Student: What surface of enoyl-CoA hydratase does this minibinder cover?

The target sequence is MGSIIQGIDGAKALAGQDWGTSNWVEVTQEQVNTFADATGDHQWIHVDVEKAKSGPFGGPIAHGFLTLSLIPVLFHDVVQVEGISMAVNYGLNKVRFPAPVPVGSKLRAQIKNLTVEDVTGGVQVVNQVTIEREGGTKPVCVAEFISRYFA

The starting binder is GITAADVKAFKKSLEGNSPEENVKRFQEFLKAFQAAGVADPDDEEFDEAFQELQAYILEQFDKAWERKLAANQ

The predicted pose of the binder on its target:
Amino acid sequence: MGSIIQGIDGAKALAGQDWGTSNWVEVTQEQVNTFADATGDHQWIHVDVEKAKSGPFGGPIAHGFLTLSLIPVLFHDVVQVEGISMAVNYGLNKVRFPAPVPVGSKLRAQIKNLTVEDVTGGVQVVNQVTIEREGGTKPVCVAEFISRYFA
Amino acid sequence: GITAADVKAFKKSLEGNSPEENVKRFQEFLKAFQAAGVADPDDEEFDEAFQELQAYILEQFDKAWERKLAANQ
């Protein structure tokens, strides 16, 4: 379920607006273990299930950066920009991780546009991405996600 | 709801306690946090304080875990 934005002008027309909310995705231990292998971050709170069950969170938690890394897939579930030559995940401004993500949690993203500004050959879009956990009272990630779209 | 000042005061209250006691106190703090929520969800000072608390508690748990393993040798 997603919206289609038509070209650079379509993105400009949606400046400052809510762009939508994604479907829920589950964070599994297999994903966490794969992320640990890929990045080398094998801290026990993520991958040592026996120790983590005894630990302060009652079970393993996902890496904050794994949650951040879900932004592109959650974003594409909300919107797709068509009629452009290239889309770039250009960067991030501010990122916070206000709450932990227990393994097994379901997450979704809410996308709110902050700015749409001209750059050479296209636009730079900054969207606030708020990732929430099903049943949680605080977001698990709040990020300013910078995309560039070129005509 | 729970403020950045509450988180900082809680972390300071853990000084001088055993690692085992601090893990237990943190678990009680988490229950209160889940029940009350955060006073200002946009408070970046809260987020920083909470990350520092979590890092400290993970270190405390490691120490308690190492002692438990040594005692079972």

Tutor: It covers a hydrophobic patch around target Trp44, Ile45, Pro56 and Phe57, and a positively charged area around Lys94, Arg96 and Lys138. All structures and outcomes here are computed, not measured.

Student: Binder Phe33 rests on target Lys138, and binder Ile57 on target Pro56. Does F33E/I57N outperform the start?

Tutor: Yes, it is predicted to bind better and becomes the baseline. Glu33 only grazes target Thr137 and Lys138, while Asn57 still meets Pro56. Binder Val23 gains contact with target Gly55, and binder Gln34 with Gly135 and Thr137. An acid may suit the nearby lysine, but neither mutation is isolated.

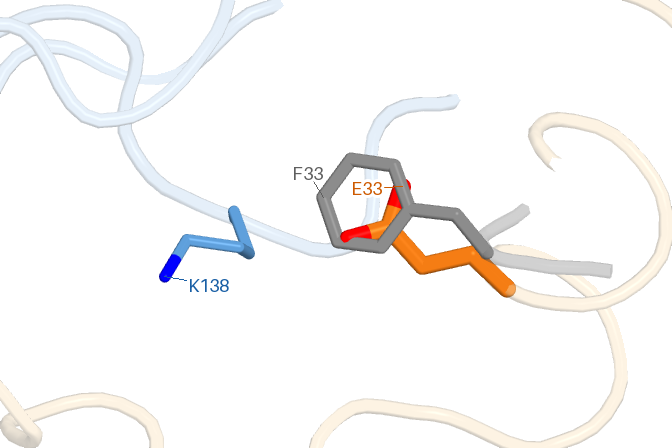
F33E beside target Lys138, with the old side chain gray, the new one orange and the target blue. Throughout, dashed lines are the polar contacts of just the one model drawn; a bond that most other predictions lack is treated as absent in the text.

Student: Binder Phe26 lies on target Pro56 and Phe57, and binder Glu66 pairs with target Lys51. How does binding shift, if at all, with F26L/E66D?

Tutor: Predicted binding falls sharply, with no reliable pose. Leucine may cover those rings less well than phenylalanine, though Asp66 could contribute.

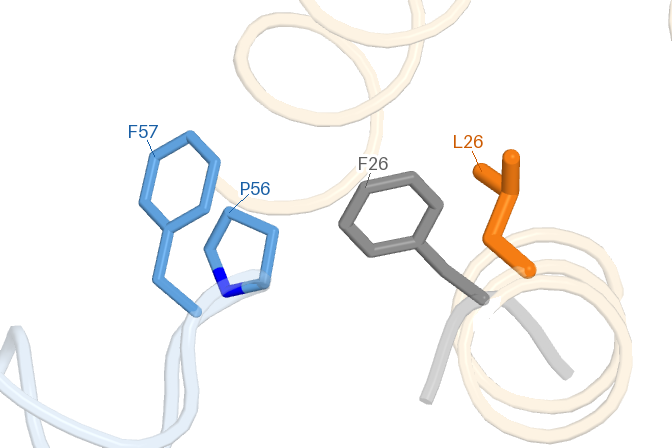
F26L beside target Pro56 and Phe57.

Student: Binder Asp42 brushes target Arg96, while binder Asp47 and Glu66 form salt bridges with target Arg96 and Lys51, respectively. What does D42H/D47E/E66P do to the interaction?

Tutor: It tightens in the model, and all three carry forward. Glu47 keeps its bridge and reaches target Pro98, perhaps through its extra length. His42 grazes target Arg96 and Pro139; Pro66 has no stable contact. Binder Pro41 and Phe50 now meet target Lys138, while binder Val38 leaves it and Gln34 leaves target Thr137.

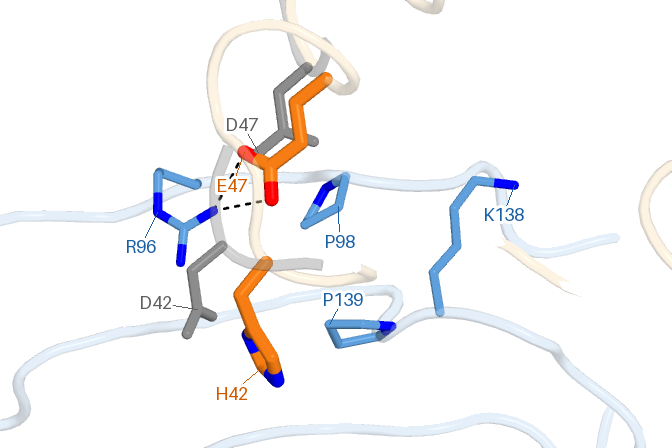
D47E and D42H near target Arg96, Pro98, Lys138 and Pro139.

Student: Binder Leu30 touches target Phe57, and binder Gln34 hydrogen-bonds to target Gly135's backbone. Is L30Y/Q34M an improvement?

Tutor: No, a large predicted regression, with uncertain placement. Tyrosine may be too bulky beside target Phe57, but this pair alone cannot show that.

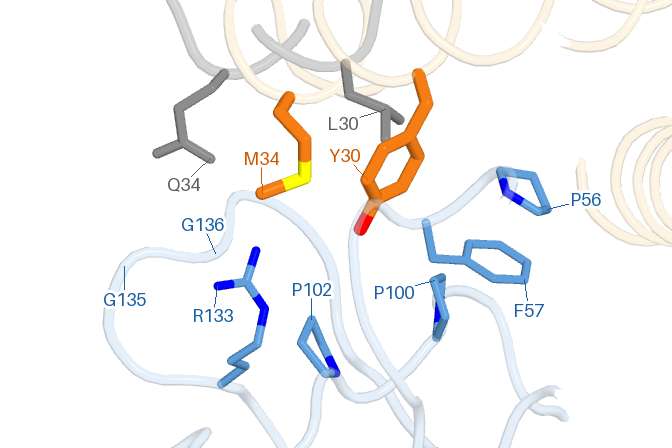
L30Y and Q34M near target Phe57 and Gly135.

Student: Binder Gln27 hydrogen-bonds to the backbone of target Gly55 and Pro56. Binder Phe61 contacts both, plus target Trp44, Lys51 and Ser54. How does Q27W/F61S rank against the baseline?

Tutor: The baseline is predicted to be far stronger, and the variant has no dependable pose. Losing the broadly packed ring probably hurts, as might losing glutamine's hydrogen bonds.

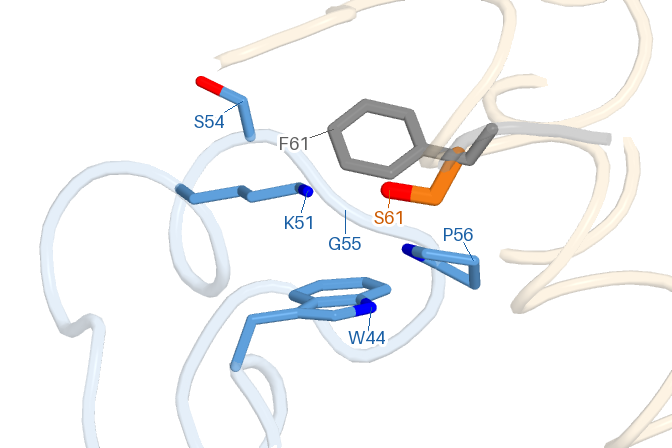
F61S laid onto the baseline pose, near target Trp44, Lys51 and Pro56.

Student: L30Y/Q34M/Q51Y repeats the mutations facing target Phe57 and Gly135, and replaces binder Gln51, which skims target Phe97. Does it outperform the baseline?

Tutor: No, it is modelled as far weaker, again without a clear pose. Tyr51 does not rescue the pair.

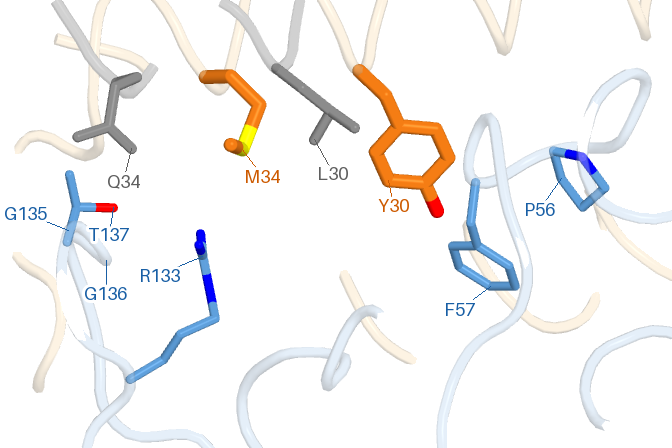
Q34M and L30Y near target Gly135 and Phe57.

Student: In the baseline, binder Glu33 forms a salt bridge with target Lys138, and binder Gln54 touches target Phe57. Which way does E33W/Q54E shift binding?

Tutor: Steeply downward in the prediction, leaving the pose unresolved. Tryptophan cannot keep the salt bridge, and Glu54 may put an unwelcome charge beside a hydrophobic ring.

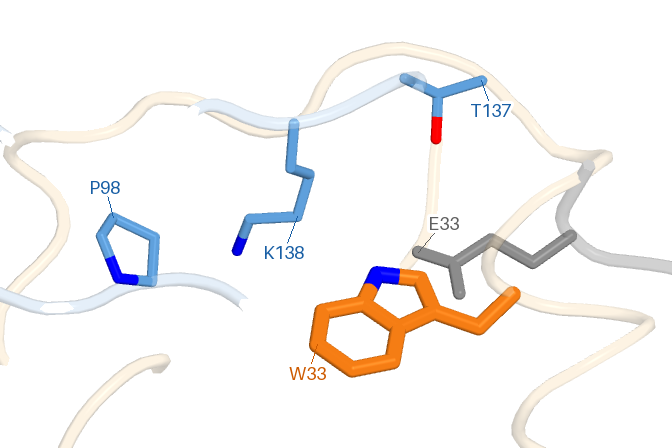
E33W near target Pro98, Thr137 and Lys138.

Student: L30Y/E33F/Q51Y alters the binder's contacts with target Phe57, Lys138 and Phe97. What happens to the interaction?

Tutor: It is predicted to loosen greatly, with no trustworthy placement. Tyr30 is common to several failures, which suggests crowding, though reverting to Phe33 also removes the salt bridge.

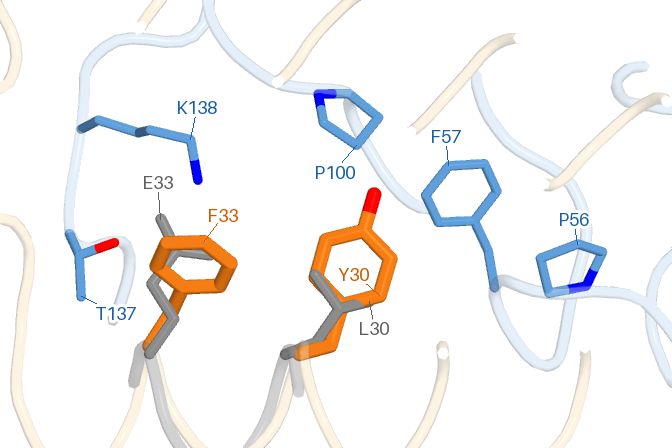
L30Y and E33F laid onto the baseline pose, near target Phe57 and Lys138.

Student: Q34M/Q54A replaces the binder glutamines that hydrogen-bond to target Gly135 and rest on target Phe57. Is that an improvement?

Tutor: Yes, a predicted improvement, and the new baseline. Met34 packs against target Gly135, and Ala54 only brushes Phe57. Binder Gln27 loses its packing with target Pro56, and binder Phe50 with Lys138. These contacts do not readily explain the gain, but methionine's acceptability here casts more suspicion on Tyr30.

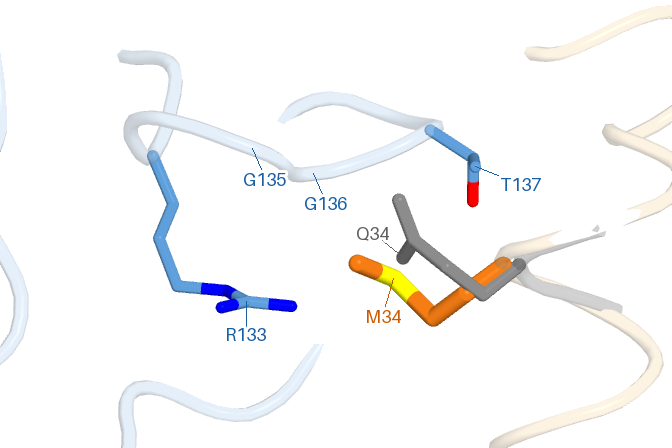
Q34M near target Arg133, Gly135 and Thr137.

Student: Binder Val23 covers target Gly55 and Pro56. Binder Asp62 touches target Trp44 and pairs with Lys51, while binder Trp65 lies along target Lys51 and Ser54. How does V23T/D62Y/W65Q rank?

Tutor: Far below the baseline in predicted binding, with no firm pose. Losing both a charge pair and an aromatic cover at target Lys51 is a plausible cause.

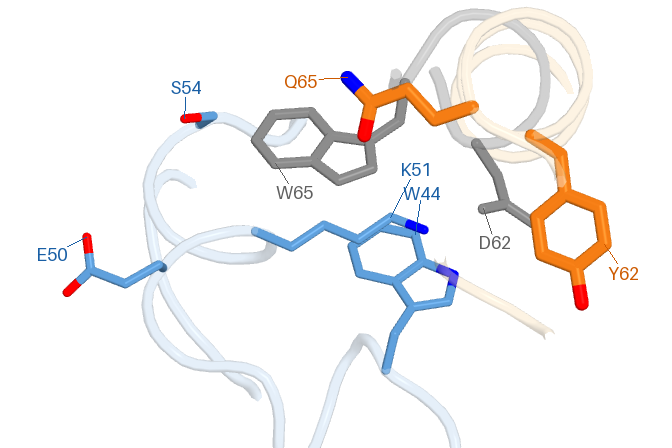
D62Y and W65Q laid onto the baseline pose, near target Trp44, Lys51 and Ser54.

Student: Binder Gln27 hydrogen-bonds to target Gly55, binder Glu33 engages target Thr137 and Lys138, and binder Ala54 skims target Phe57. Does Q27M/E33N/A54E outperform the baseline?

Tutor: No, the model puts it far behind and cannot place it reliably. Removing a hydrogen-bonding amide, neutralizing Glu33 and adding charge beside target Phe57 could each contribute.

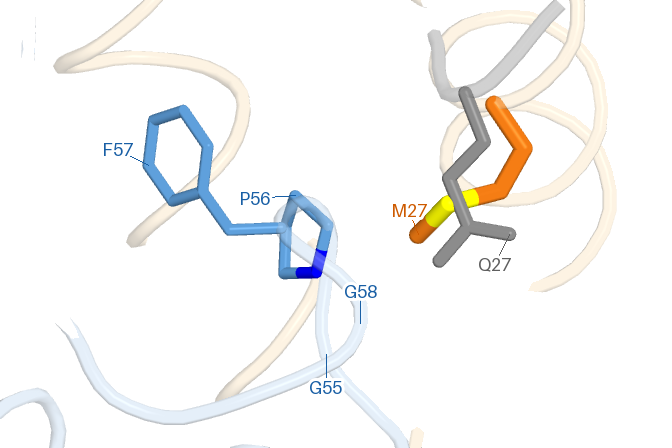
Q27M laid onto the baseline pose, near target Gly55, Pro56 and Phe57.

Student: Binder Val23 and Leu30 pack against the target loop from Gly55 to Phe57. Does V23S/L30G shift binding?

Tutor: Predicted binding drops heavily, and the pose is uncertain. Both mutations remove hydrophobic surface, and glycine may also destabilize the binder's helix.

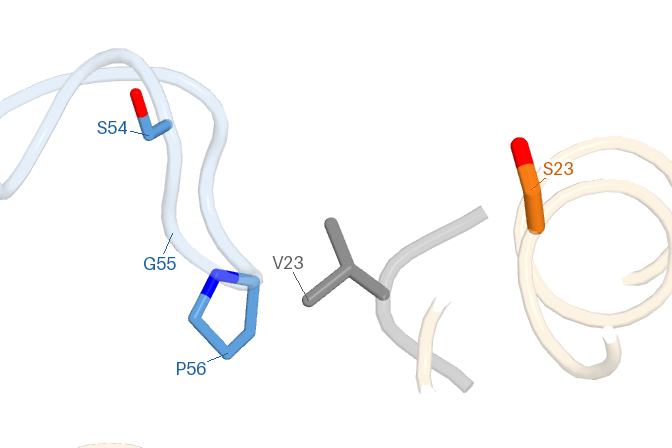
V23S laid onto the baseline pose, near target Ser54, Gly55 and Pro56.

Student: Binder Glu47 contacts target Arg96 and Pro98, and binder Phe61 sits between target Trp44 and Pro56. What does E47Y/F61T do?

Tutor: It greatly weakens the modelled interaction, with no convincing pose. Tyrosine gives up the salt bridge, and threonine probably fills too little of the ring's space.

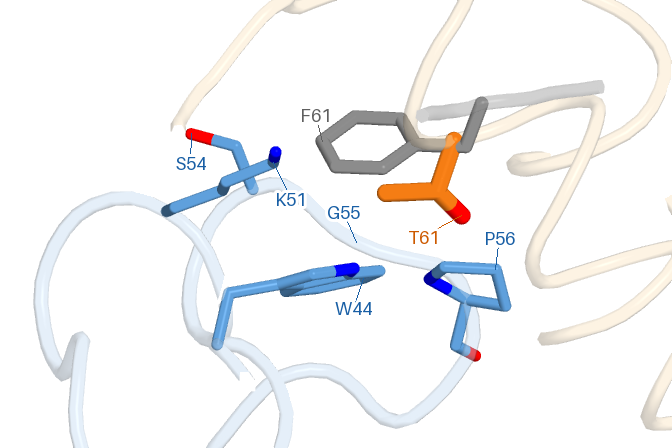
F61T laid onto the baseline pose, near target Trp44, Lys51 and Pro56.

Student: M34Q/F61H changes the binder methionine on target Gly135 and that same phenylalanine. Does it improve binding?

Tutor: No, it is predicted to be much worse. Neither new residue holds a steady contact; binder His42 also loses target Pro139, and binder Trp65 loses Ser54. Earlier baselines tolerate Gln34, so the smaller, more polar His61 is the likelier cause.

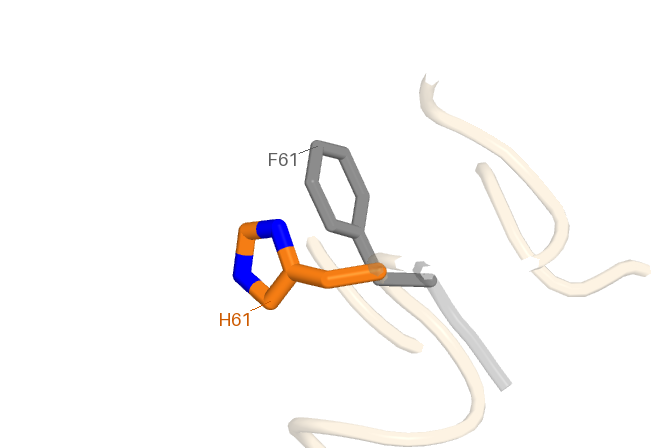
F61H with the old binder laid onto the new pose, where no target residue is close enough to draw.

Student: Binder Phe26 and Leu58 both touch target Pro56 and Phe57, and Leu58 also reaches Trp44 and Ile45. Which is stronger, F26K/L58I or the baseline?

Tutor: The baseline, by a wide predicted margin; the variant's placement is doubtful. Lysine brings charge to a hydrophobic patch, and isoleucine's different branching may fit poorly.

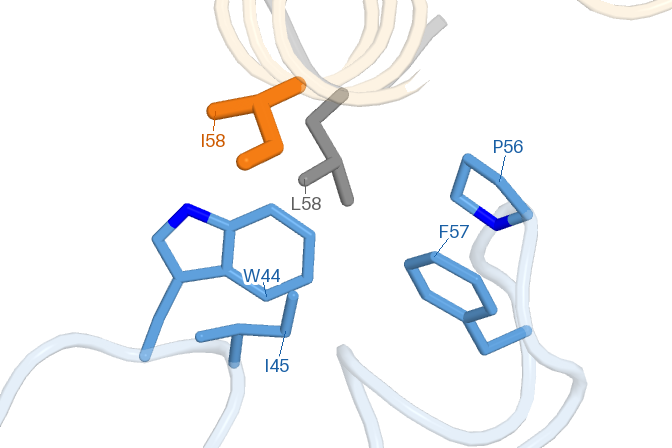
L58I laid onto the baseline pose, near target Trp44, Ile45, Pro56 and Phe57.

Student: Binder Val23 and Phe61 share target Gly55 and Pro56, while binder Glu33 reaches target Thr137 and Lys138. Does V23L/E33D/F61Y outperform the baseline?

Tutor: No, it falls far short in the prediction, without a settled pose. Leucine and tyrosine may crowd the loop, or aspartate may be too short.

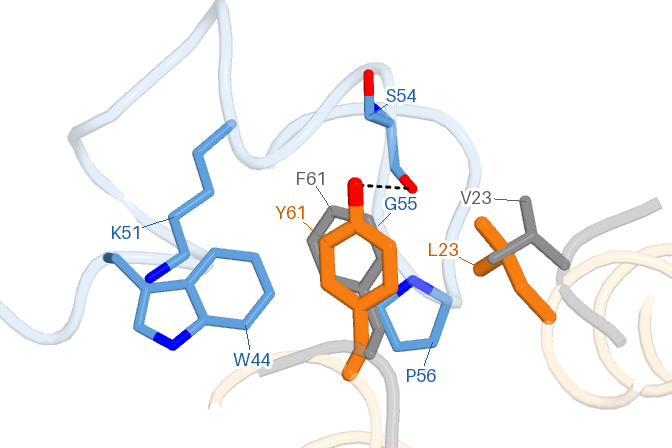
F61Y and V23L near target Trp44, Gly55 and Pro56.

Student: Binder Phe50 rests on target Pro100, and binder Leu58 on the patch around target Trp44. How does F50M/L58R shift binding?

Tutor: Far downward, as modelled, with no credible pose. Arginine probably suits that hydrophobic patch badly, though Met50's effect is inseparable.

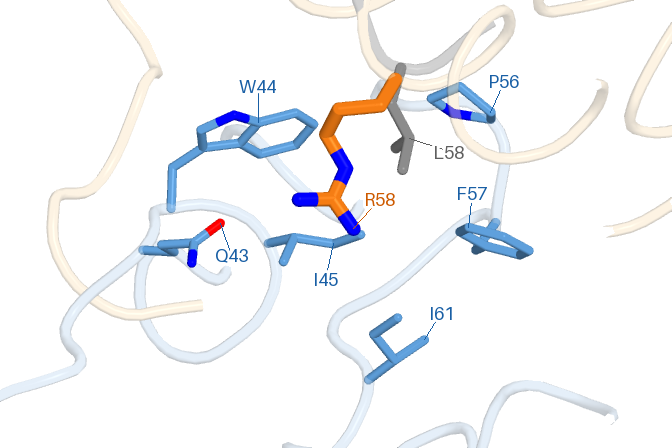
L58R laid onto the baseline pose, near target Trp44, Ile45, Pro56 and Phe57.

Student: Binder Gln27 hydrogen-bonds to target Gly55, and binder Glu44 pairs with target Lys94 and Arg96. What does Q27E/E44Y do to the interaction?

Tutor: It is expected to loosen greatly, and the pose is unreliable. Glutamate lacks glutamine's hydrogen-bond donor, and tyrosine cannot keep the salt bridges.

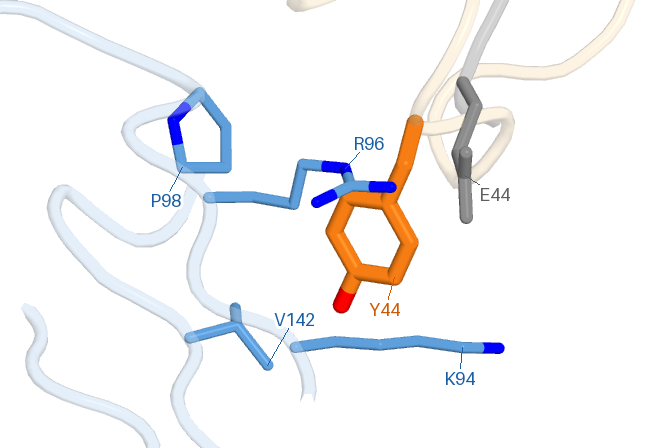
E44Y near target Lys94, Arg96 and Pro98.

Student: Which design is best overall?

Tutor: The one carrying F33E/Q34M/D42H/D47E/Q54A/I57N/E66P. It is predicted to bind far better than the start, with a confidently modelled interface.

Its sequence is GITAADVKAFKKSLEGNSPEENVKRFQEFLKAEMAAGVADPHDEEFEEAFQELAAYNLEQFDKAWPRKLAANQ

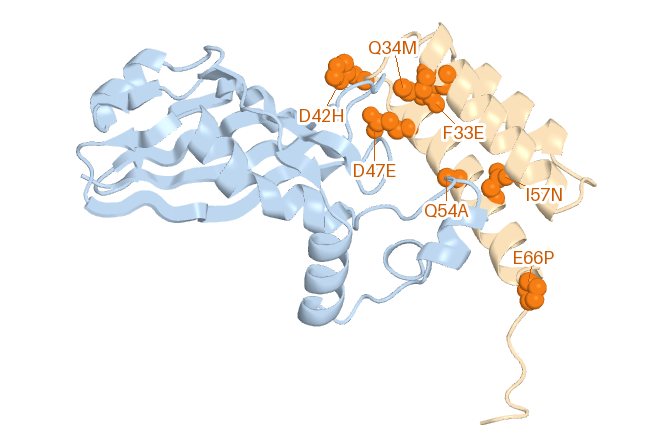
The final complex, with the target pale blue, the binder pale orange and side chains differing from the start as orange spheres.

Student: So what does this target want from a binder?

Tutor: The predictions favor closely fitted hydrophobic side chains, binder Val23, Phe26, Leu30, Leu58 and Phe61, over target Trp44, Ile45 and the Gly55 to Phe57 loop. Binder Gln27 adds a hydrogen bond to that loop's backbone, while binder Phe50 and Trp65 cover target Pro100 and Lys51, respectively.

They also favor acids facing the target's positive charges: binder Glu33 at Lys138, Glu44 at Lys94 and Arg96, Glu47 at Arg96, and Asp62 at Lys51.

They argue against removing those acids, putting charge on the hydrophobic patch, resizing binder Leu30 or replacing binder Phe61, even with another aromatic. Every variant combines mutations, so each single-position preference remains an inference.